# Mutations of a minibinder modeled against Protein Shroom3-like

The target was Protein Shroom3-like from Lophotrochozoa, possibly a single domain of it.

Target sequence: MTEGSRRLEVRALEVVLKGGSPWGFSLKGGAEIRSALTVSKVEPDGKANGLLEAGDILLSINDVHCRSRAEAIQLVKSAFNTLTLTVWR

Starting binder: SREELLETYEEQMEAMARLMRVYRRLARAETEEEREWARENPEKYRRRIESLKKFLVKLGRAIDALREAIERQ

In silico complex, binder last:
């Protein structure tokens, strides 16, 4: 194992939540403050528990790319029974 | 700065385009999931569309203000 030179290949992960809102996660950051749009917390008894993790960088919602927190909030609100997320972990 | 204004403008223009497509899809209830939800929760469905429309109006005004600010520089 080579220290310092090891590169892990990180790929976008697809996460599918079912059952409708509330989804049980929160967002922070976003393009409005020139930061990555990030999952800030996951409710332990919510639908996202075990599927999303705090620190996940949100890339898309229901196949719609987004970097703005305000846009992401609208995209989440526009989902009904299925919320498909692409994240970078 | 002018560079920051241009970046924000481009971001918001792209967001507008994406959200307009979502709005049109919802307004037509194009997917079976949307049609089912509209049947079972018509008032909530309608309120969601109205909420998105109000957001798009505000976004359009913000984009116009950015355009004007950039032109003054």
């Amino acid at each position: 194992m080579t220290e310092g030179s090891r590169r892990l290949e990180v790929r976008a992960l697809e996460v599918v939540l079912k059952g409708g809102s509330p989804w049980g996660f929160s967002l922070k950051g976003g393009a409005e403050i020139r930061s990555a749009l990030t999952v800030s917390k996951v409710e332990p008894d919510g639908k996202a528990n075990g599927l999303l993790e705090a620190g996940d960088i949100l890339l898309s919602i229901n196949d719609v790319h987004c970097r703005s927190r305000a846009e992401a909030i609208q995209l989440v609100k526009s989902a009904f029974n299925t919320l498909t997320l692409t994240v970078w972990r | 700065s002018r560079e920051e204004l241009l970046e924000t403008y481009e971001e918001q223009m792209e967001a507008m385009a994406r959200l307009m497509r979502v709005y049109r899809r919802l307004a037509r209830a194009e997917t079976e999931e949307e049609r089912e939800w509209a049947r079972e929760n018509p008032e909530k469905y309608r309120r969601r569309i109205e909420s998105l429309k109000k957001f798009l109006v505000k976004l359009g005004r913000a984009i116009d203000a950015l355009r004007e600010a950039i032109e003054r520089q």

All structures and binding outcomes here are computed predictions, with no measurement behind them.

## 1. Leu26Phe/Glu33Val

When Leu26Phe/Glu33Val was modeled, the complex was strongly destabilized, and the binder could not be placed reliably. In the incumbent, the best design so far, Leu26 on helix 1 lay against target Ser78 and Phe80. Glu33 on helix 2 touched target Phe80 and Asn81 and hydrogen-bonded to the Asn81 and Thr82 backbone and the Thr82 side chain. Valine cannot make those bonds and phenylalanine may have crowded the site, but the effects were not separated.

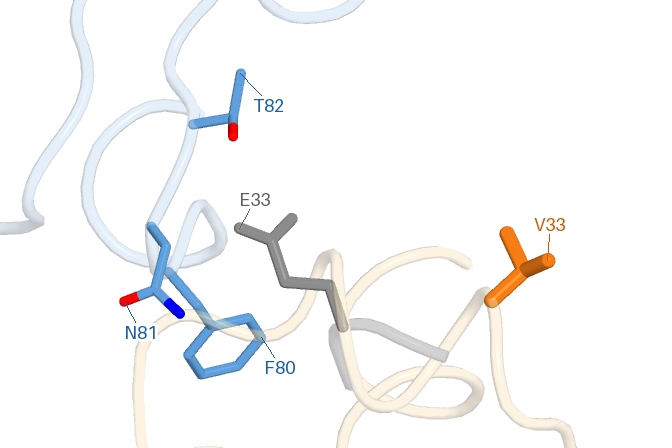
Glu33Val overlaid on the earlier pose near target Phe80, Asn81 and Thr82, with the old side chain gray, the new one orange and target residues blue. Only one of the repeated predictions is pictured each time, with dashes for its possible hydrogen bonds; the text follows the consensus of the predictions, so the two can differ.

## 2. Glu34Ala

For Glu34Ala, predicted binding moved sharply downward. Binder Glu34, on helix 2, had rested against Phe80 in a target loop. Alanine may be too short to cover that ring, although this contact hardly explains why no dependable pose remained.

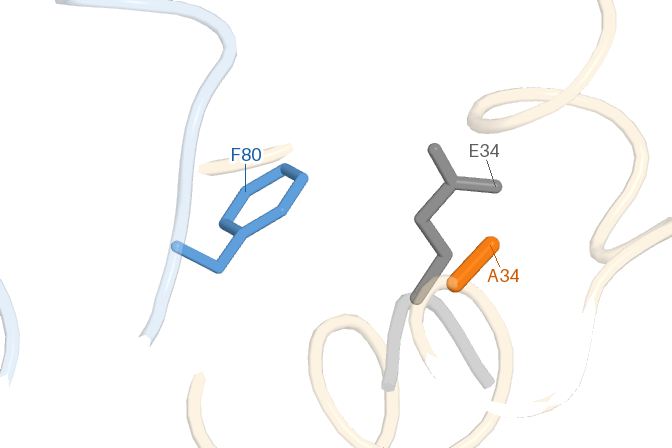
Glu34Ala overlaid on the earlier pose beside target Phe80.

## 3. Glu11Trp/Trp37Leu

Glu11Trp/Trp37Leu amounted to a major downgrade in predicted binding and left the pose uncertain. Glu11 on helix 1 had touched target Ala31 and formed a salt bridge with target Arg67, while Trp37 on helix 2 lay against target Phe80. Losing the charge pair, the aromatic contact or both could have been responsible.

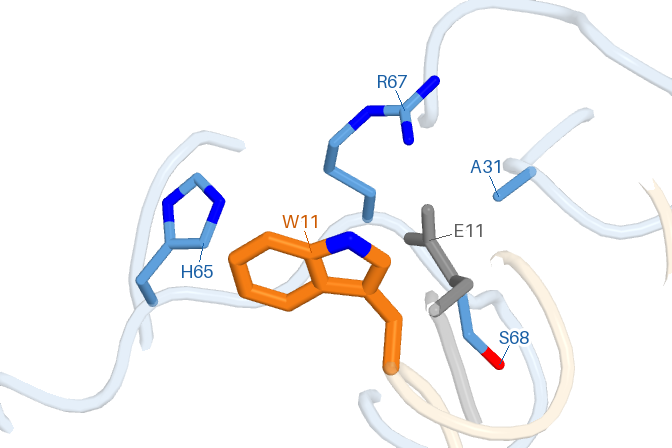
Glu11Trp overlaid on the earlier pose among target Ala31, His65, Arg67 and Ser68.

## 4. Val22Ala/Ser51Phe

The result for Val22Ala/Ser51Phe was much poorer predicted binding, without a reliable pose. Val22 on helix 1 had only grazed target Val64, Leu75 and Ser78, and Ser51 on helix 3 had just reached target Gln74. Such light contacts explained little, though a cavity at position 22 or crowding at 51 was possible.

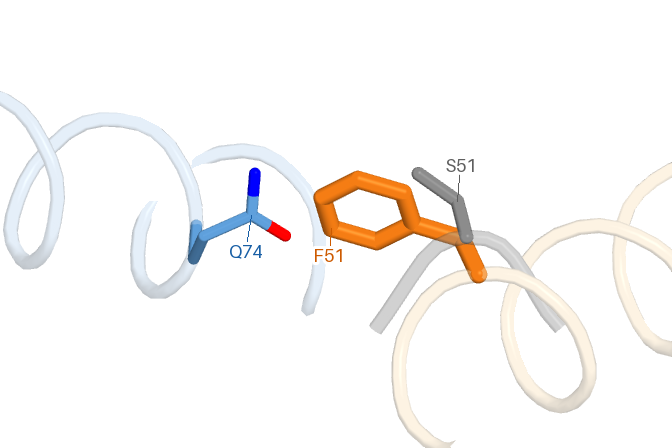
Ser51Phe overlaid on the earlier pose beside target Gln74.

## 5. Phe55His

Relative to the incumbent, Phe55His was predicted to bind far worse. Phe55 on helix 3 had rested on Ala70 and Gln74 of the target helix, whereas the variant had no clear placement. Histidine keeps a flat ring but is smaller and more polar, which probably suited this surface less well.

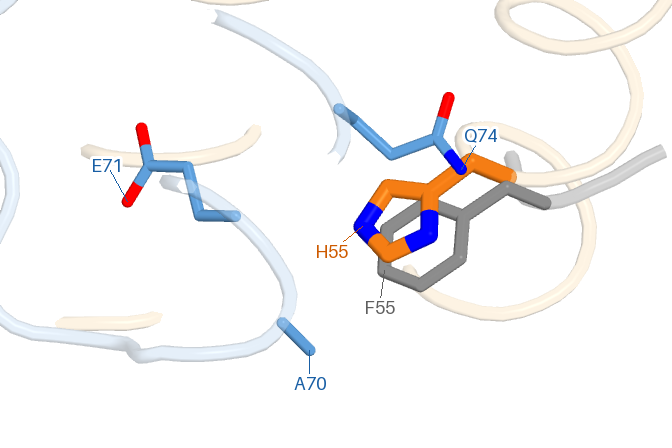
Phe55His with target Ala70, Glu71 and Gln74.

## 6. Arg18Thr

Modeling Arg18Thr greatly destabilized the complex and left its arrangement unresolved. Arg18 on helix 1 had lain along target Val64 and His65, hydrogen-bonded to the His65 backbone and formed a salt bridge with target Glu71. Threonine lacks both the reach and the charge, the likely reason for the loss.

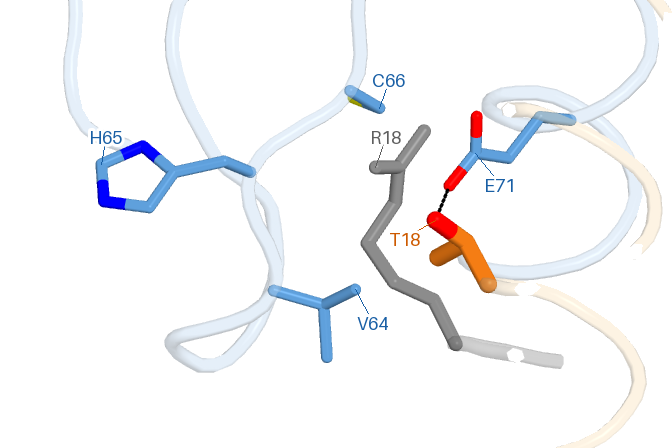
Arg18Thr with target Val64, His65, Cys66 and Glu71.

## 7. Trp37Arg/Arg48Val

With Trp37Arg/Arg48Val, predicted binding fell steeply and no trustworthy pose emerged. The pair removed the binder's aromatic ring at position 37 from beside target Phe80, along with the hydrogen bond from Arg48 on helix 3 to the backbone of target Lys77. Valine has no side-chain donor to replace that bond, but either mutation could have caused the decline.

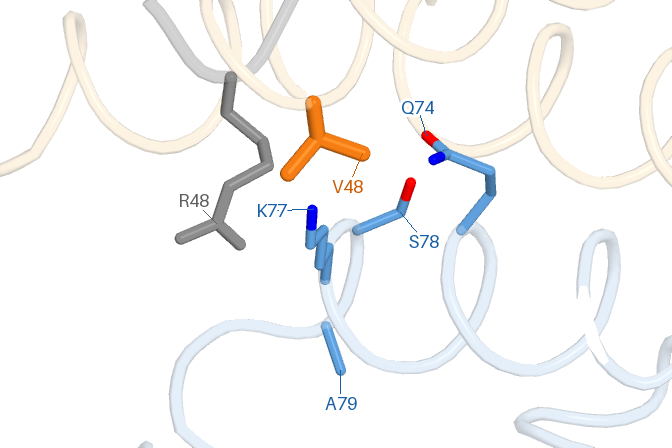
Arg48Val overlaid on the earlier pose near target Gln74, Lys77, Ser78 and Ala79.

## 8. Phe55Leu

Phe55Leu represented a severe downgrade in predicted binding, with the binder's position undetermined. Leucine kept the nonpolar character of the side chain that had met target Ala70 and Gln74, but not its shape. Together with the histidine result, this suggested that the site favored a broad ring that is also nonpolar.

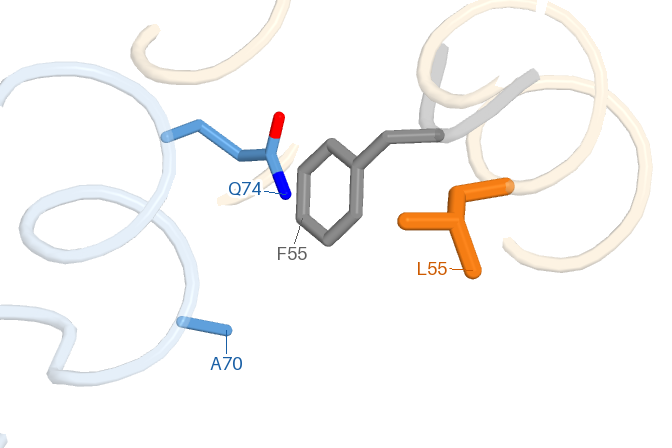
Phe55Leu overlaid on the earlier pose near target Ala70 and Gln74.

## 9. Glu11Phe/Phe55Arg

The outcome of Glu11Phe/Phe55Arg was far weaker predicted binding and no credible placement. Binder position 11 lost the charge that had paired with target Arg67, and position 55 exchanged its ring at target Ala70 and Gln74 for a flexible cation. Since other replacements of Phe55 had been damaging alone, the cost of Glu11Phe could not be judged.

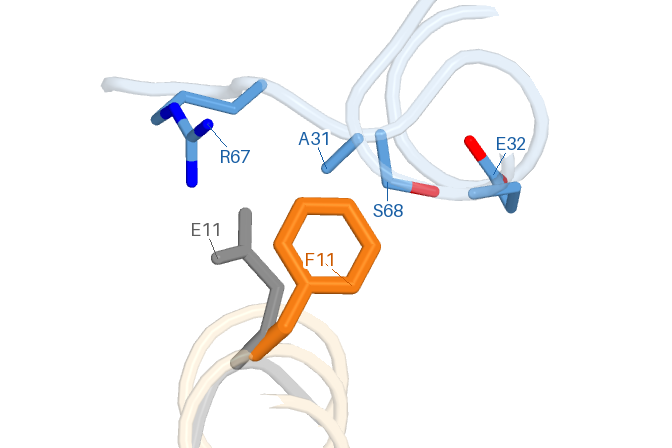
Glu11Phe overlaid on the earlier pose among target Ala31, Glu32, Arg67 and Ser68.

## 10. Val22His/Leu26Gln

Compared with the incumbent, Val22His/Leu26Gln was expected to bind much worse, and its pose was unreliable. On helix 1, Val22 had sat lightly by target Val64, Leu75 and Ser78, and Leu26 had met target Ser78 and Phe80. Burying polar groups against this largely nonpolar patch was a plausible penalty, though it could not be assigned to either mutation.

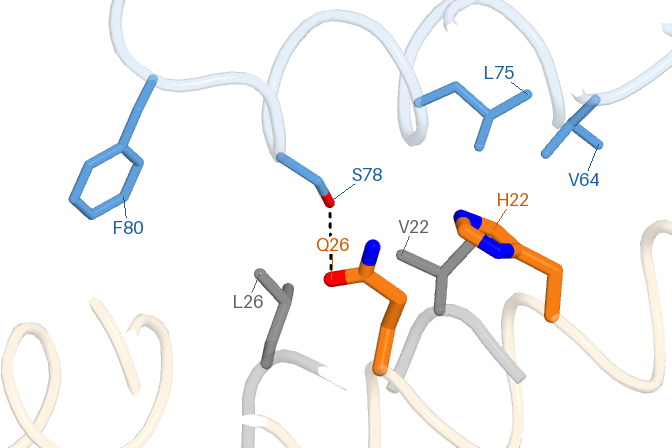
Val22His/Leu26Gln with target Val64, Leu75, Ser78 and Phe80.

## 11. Glu33Ala

When Glu33Ala was modeled, the complex lost much of its stability and had no well-defined pose. Alanine removed the binder carboxylate that had hydrogen-bonded to target Asn81 and Thr82. As a lone mutation, it pointed to Glu33 as an anchor where the target loop enters a strand.

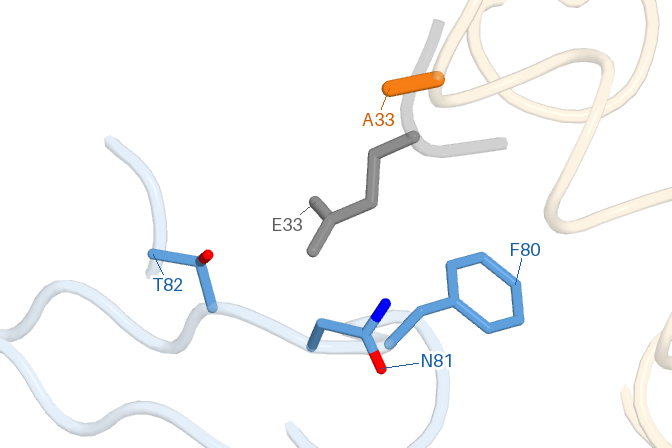
Glu33Ala overlaid on the earlier pose near target Phe80, Asn81 and Thr82.

## 12. Glu33Asn

For Glu33Asn, the predicted direction of binding was steeply downward, with the placement again uncertain. Asparagine can hydrogen-bond, but it is shorter than glutamate and uncharged. Engaging target Asn81 and Thr82 therefore seemed to require more than polarity.

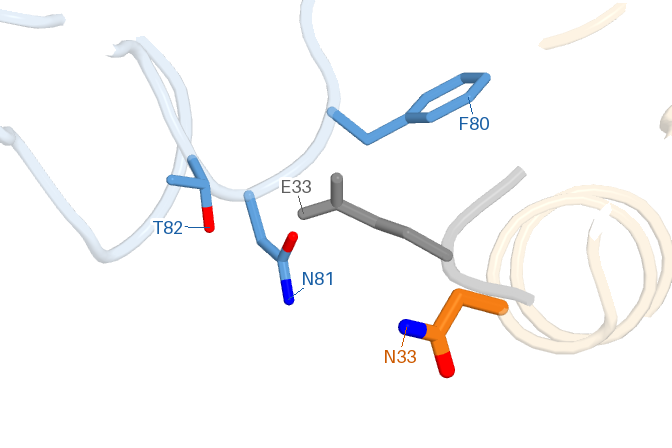
Glu33Asn with target Phe80, Asn81 and Thr82.

## 13. Trp37Tyr

Trp37Tyr was an upgrade in predicted binding and became the incumbent. Tyrosine kept the aromatic contact that tryptophan had made with target Phe80. Binder Arg48 gained a hydrogen bond to target Ser21, while binder Glu11 lost contact with target Ala31 and binder Glu33 with Phe80. The smaller ring may have let its neighbors settle more favorably around Phe80, although these mixed changes did not establish a cause.

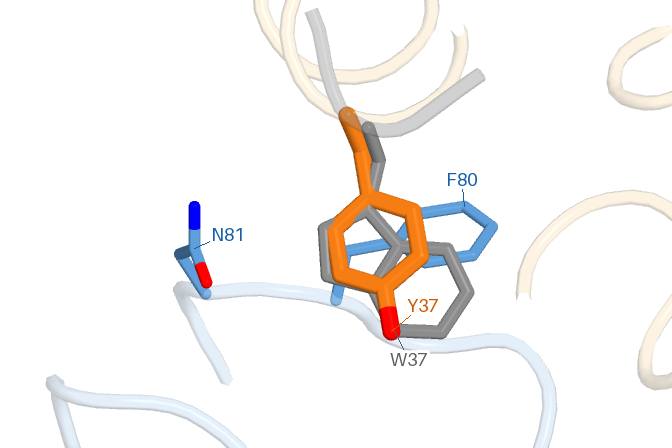
Trp37Tyr with target Phe80 and Asn81.

## 14. Glu14Gly/Arg48Asn

The net result of Glu14Gly/Arg48Asn was improved predicted binding, and both mutations were carried forward with Tyr37. Position 14 on helix 1 had no persistent target contact before or after. In the incumbent, Arg48 had hydrogen-bonded to target Ser21 and the Ala79 backbone and touched Phe80. Asn48 kept the Phe80 contact and bonded instead to the backbone of target Lys77.

Binder Lys44 took up a hydrogen bond to Ser21. Binder Glu11 regained target Ala31 but also came near the like charge of target Glu71. A compact amide may suit the exposed backbone at the end of the target helix, but neither mutation was tested alone.

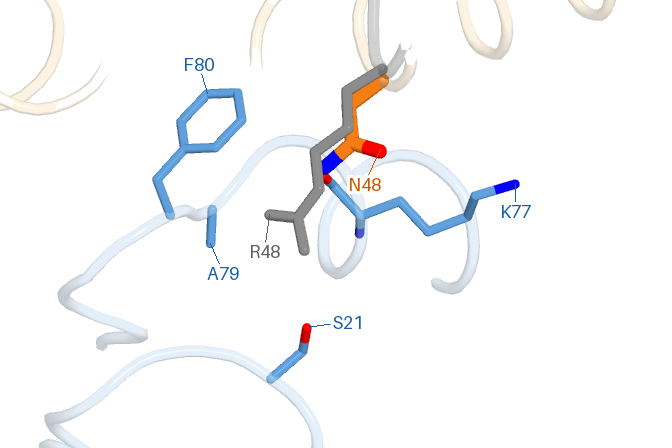
Arg48Asn with target Ser21, Lys77, Ala79 and Phe80.

## 15. Thr8Arg/Phe55His

Relative to the new incumbent, Thr8Arg/Phe55His was predicted to bind far worse. The pose shifted, and position 8 on helix 1 traded a glancing contact with target Arg34 for one with target Ser21. His55 made no lasting contact where Phe55 had covered target Ala70 and Gln74. Binder Glu11 also left target Ala31 and Glu71, and binder Ala15 left Glu71. The result agreed with Phe55His alone, leaving the contribution of Thr8Arg unknown.

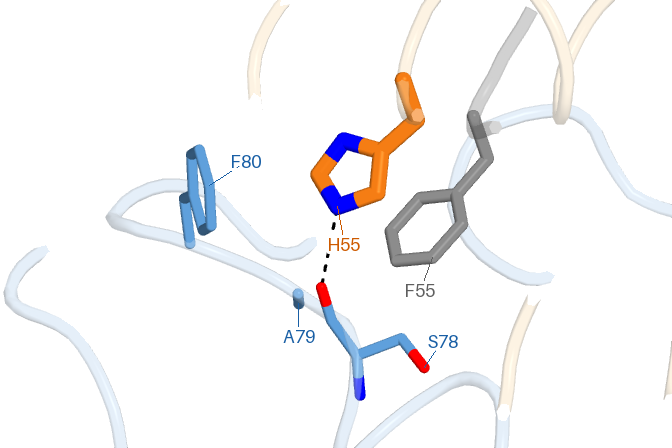
Phe55His, with the old binder overlaid on the new pose, near target Ser78, Ala79 and Phe80.

## 16. Glu4Gln/Glu33Ser

In the model, Glu4Gln/Glu33Ser strongly destabilized the complex. Glu4 on helix 1 had touched target Arg34, and Glu33 had bonded to target Asn81 and Thr82, but neither replacement held a contact. The binder moved, separating its Lys44 from target Ser21 and its Leu52 from target Gln74. Serine was probably too short for the position 33 anchor, though Glu4Gln may have contributed.

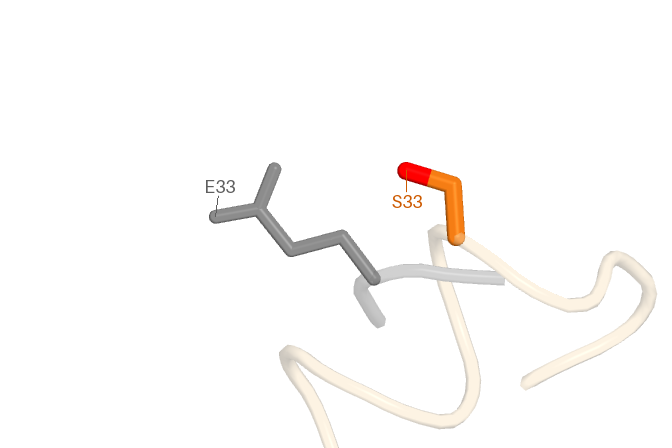
Glu33Ser, with the old binder overlaid on the new pose and no target residue close enough to be drawn.

## 17. Glu33Asp/Lys44Glu

With Glu33Asp/Lys44Glu, predicted binding dropped sharply. In a shifted pose, Asp33 touched target Asn81 and bonded to its backbone and side chain, but lacked the bonds glutamate had made to target Thr82. Glu44 on helix 3 only brushed target Ser21, to which lysine had hydrogen-bonded. Binder Glu11 moved away from the like-charged target Glu71, evidently without compensating. Aspartate's shorter reach, the charge reversal at 44 or both could explain the loss.

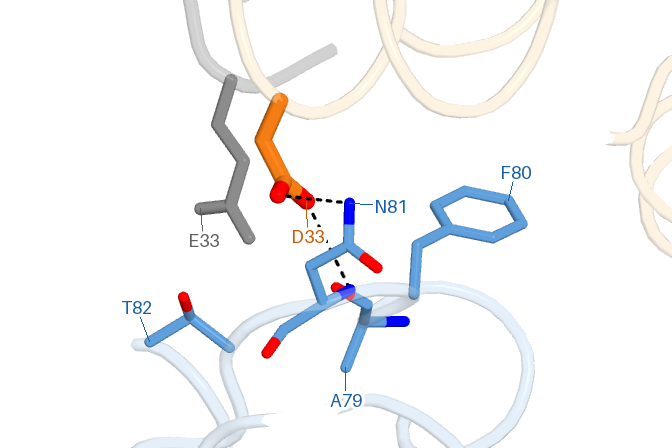
Glu33Asp with target Ala79, Phe80, Asn81 and Thr82.

## 18. Ala15Glu

Ala15Glu was a large downgrade in predicted binding and yielded no dependable pose. Ala15 on helix 1 had fitted against target Glu71. Glutamate probably brought both excess bulk and charge repulsion to that spot.

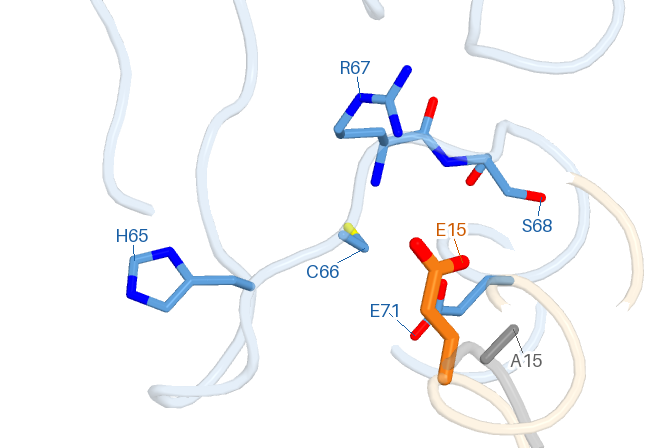
Ala15Glu overlaid on the earlier pose near target His65, Arg67, Ser68 and Glu71.

## Final design

The best design came from trial 14 and carried Glu14Gly/Trp37Tyr/Arg48Asn. It was predicted to bind far better than the starting binder, and its interface was modeled with confidence.

Final binder: SREELLETYEEQMGAMARLMRVYRRLARAETEEEREYARENPEKYRRNIESLKKFLVKLGRAIDALREAIERQ

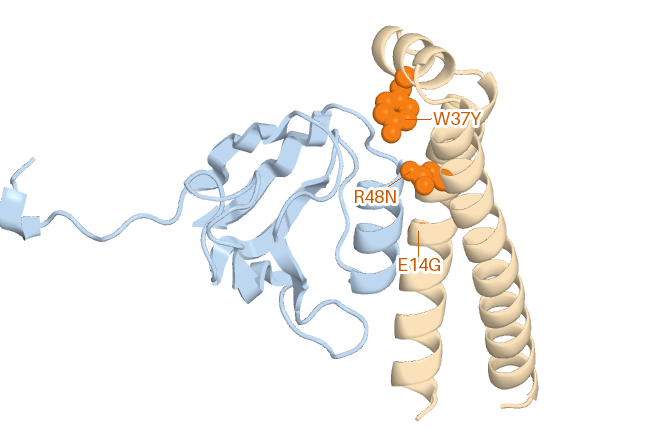
The whole final complex, with the target pale blue, the binder pale orange and side chains that differ from the start shown as orange spheres.

## What the predictions favor for this target

Around target Phe80, the predictions favored close packing by binder Leu26, Tyr37, Tyr45 and Asn48, with tyrosine preferred to tryptophan at 37. Binder Glu34 was also worth keeping, although it made no steady contact in the final model. Target Asn81 and Thr82 called for a long carboxylate at binder position 33, where every design with a replacement fared much worse.

Along the target helix, the models favored a large nonpolar ring, binder Phe55, over Ala70 and Gln74. Target Glu71 was well matched by a long cation at binder position 18 and a small neutral residue at 15, with binder Leu19 against Glu71 and Leu75.

Other features of the best model were not tested singly. These included binder Glu11 paired with target Arg67, binder Lys44 bonded to target Ser21, and binder Asn48 and Ser51 bonded to target Lys77. Gly14 accompanied Asn48, and its own value remained unknown.

The predictions argued most directly against shortening the binder side chains at 18, 33 or 34, replacing Phe55 with histidine or leucine, and placing an acid at position 15 opposite target Glu71.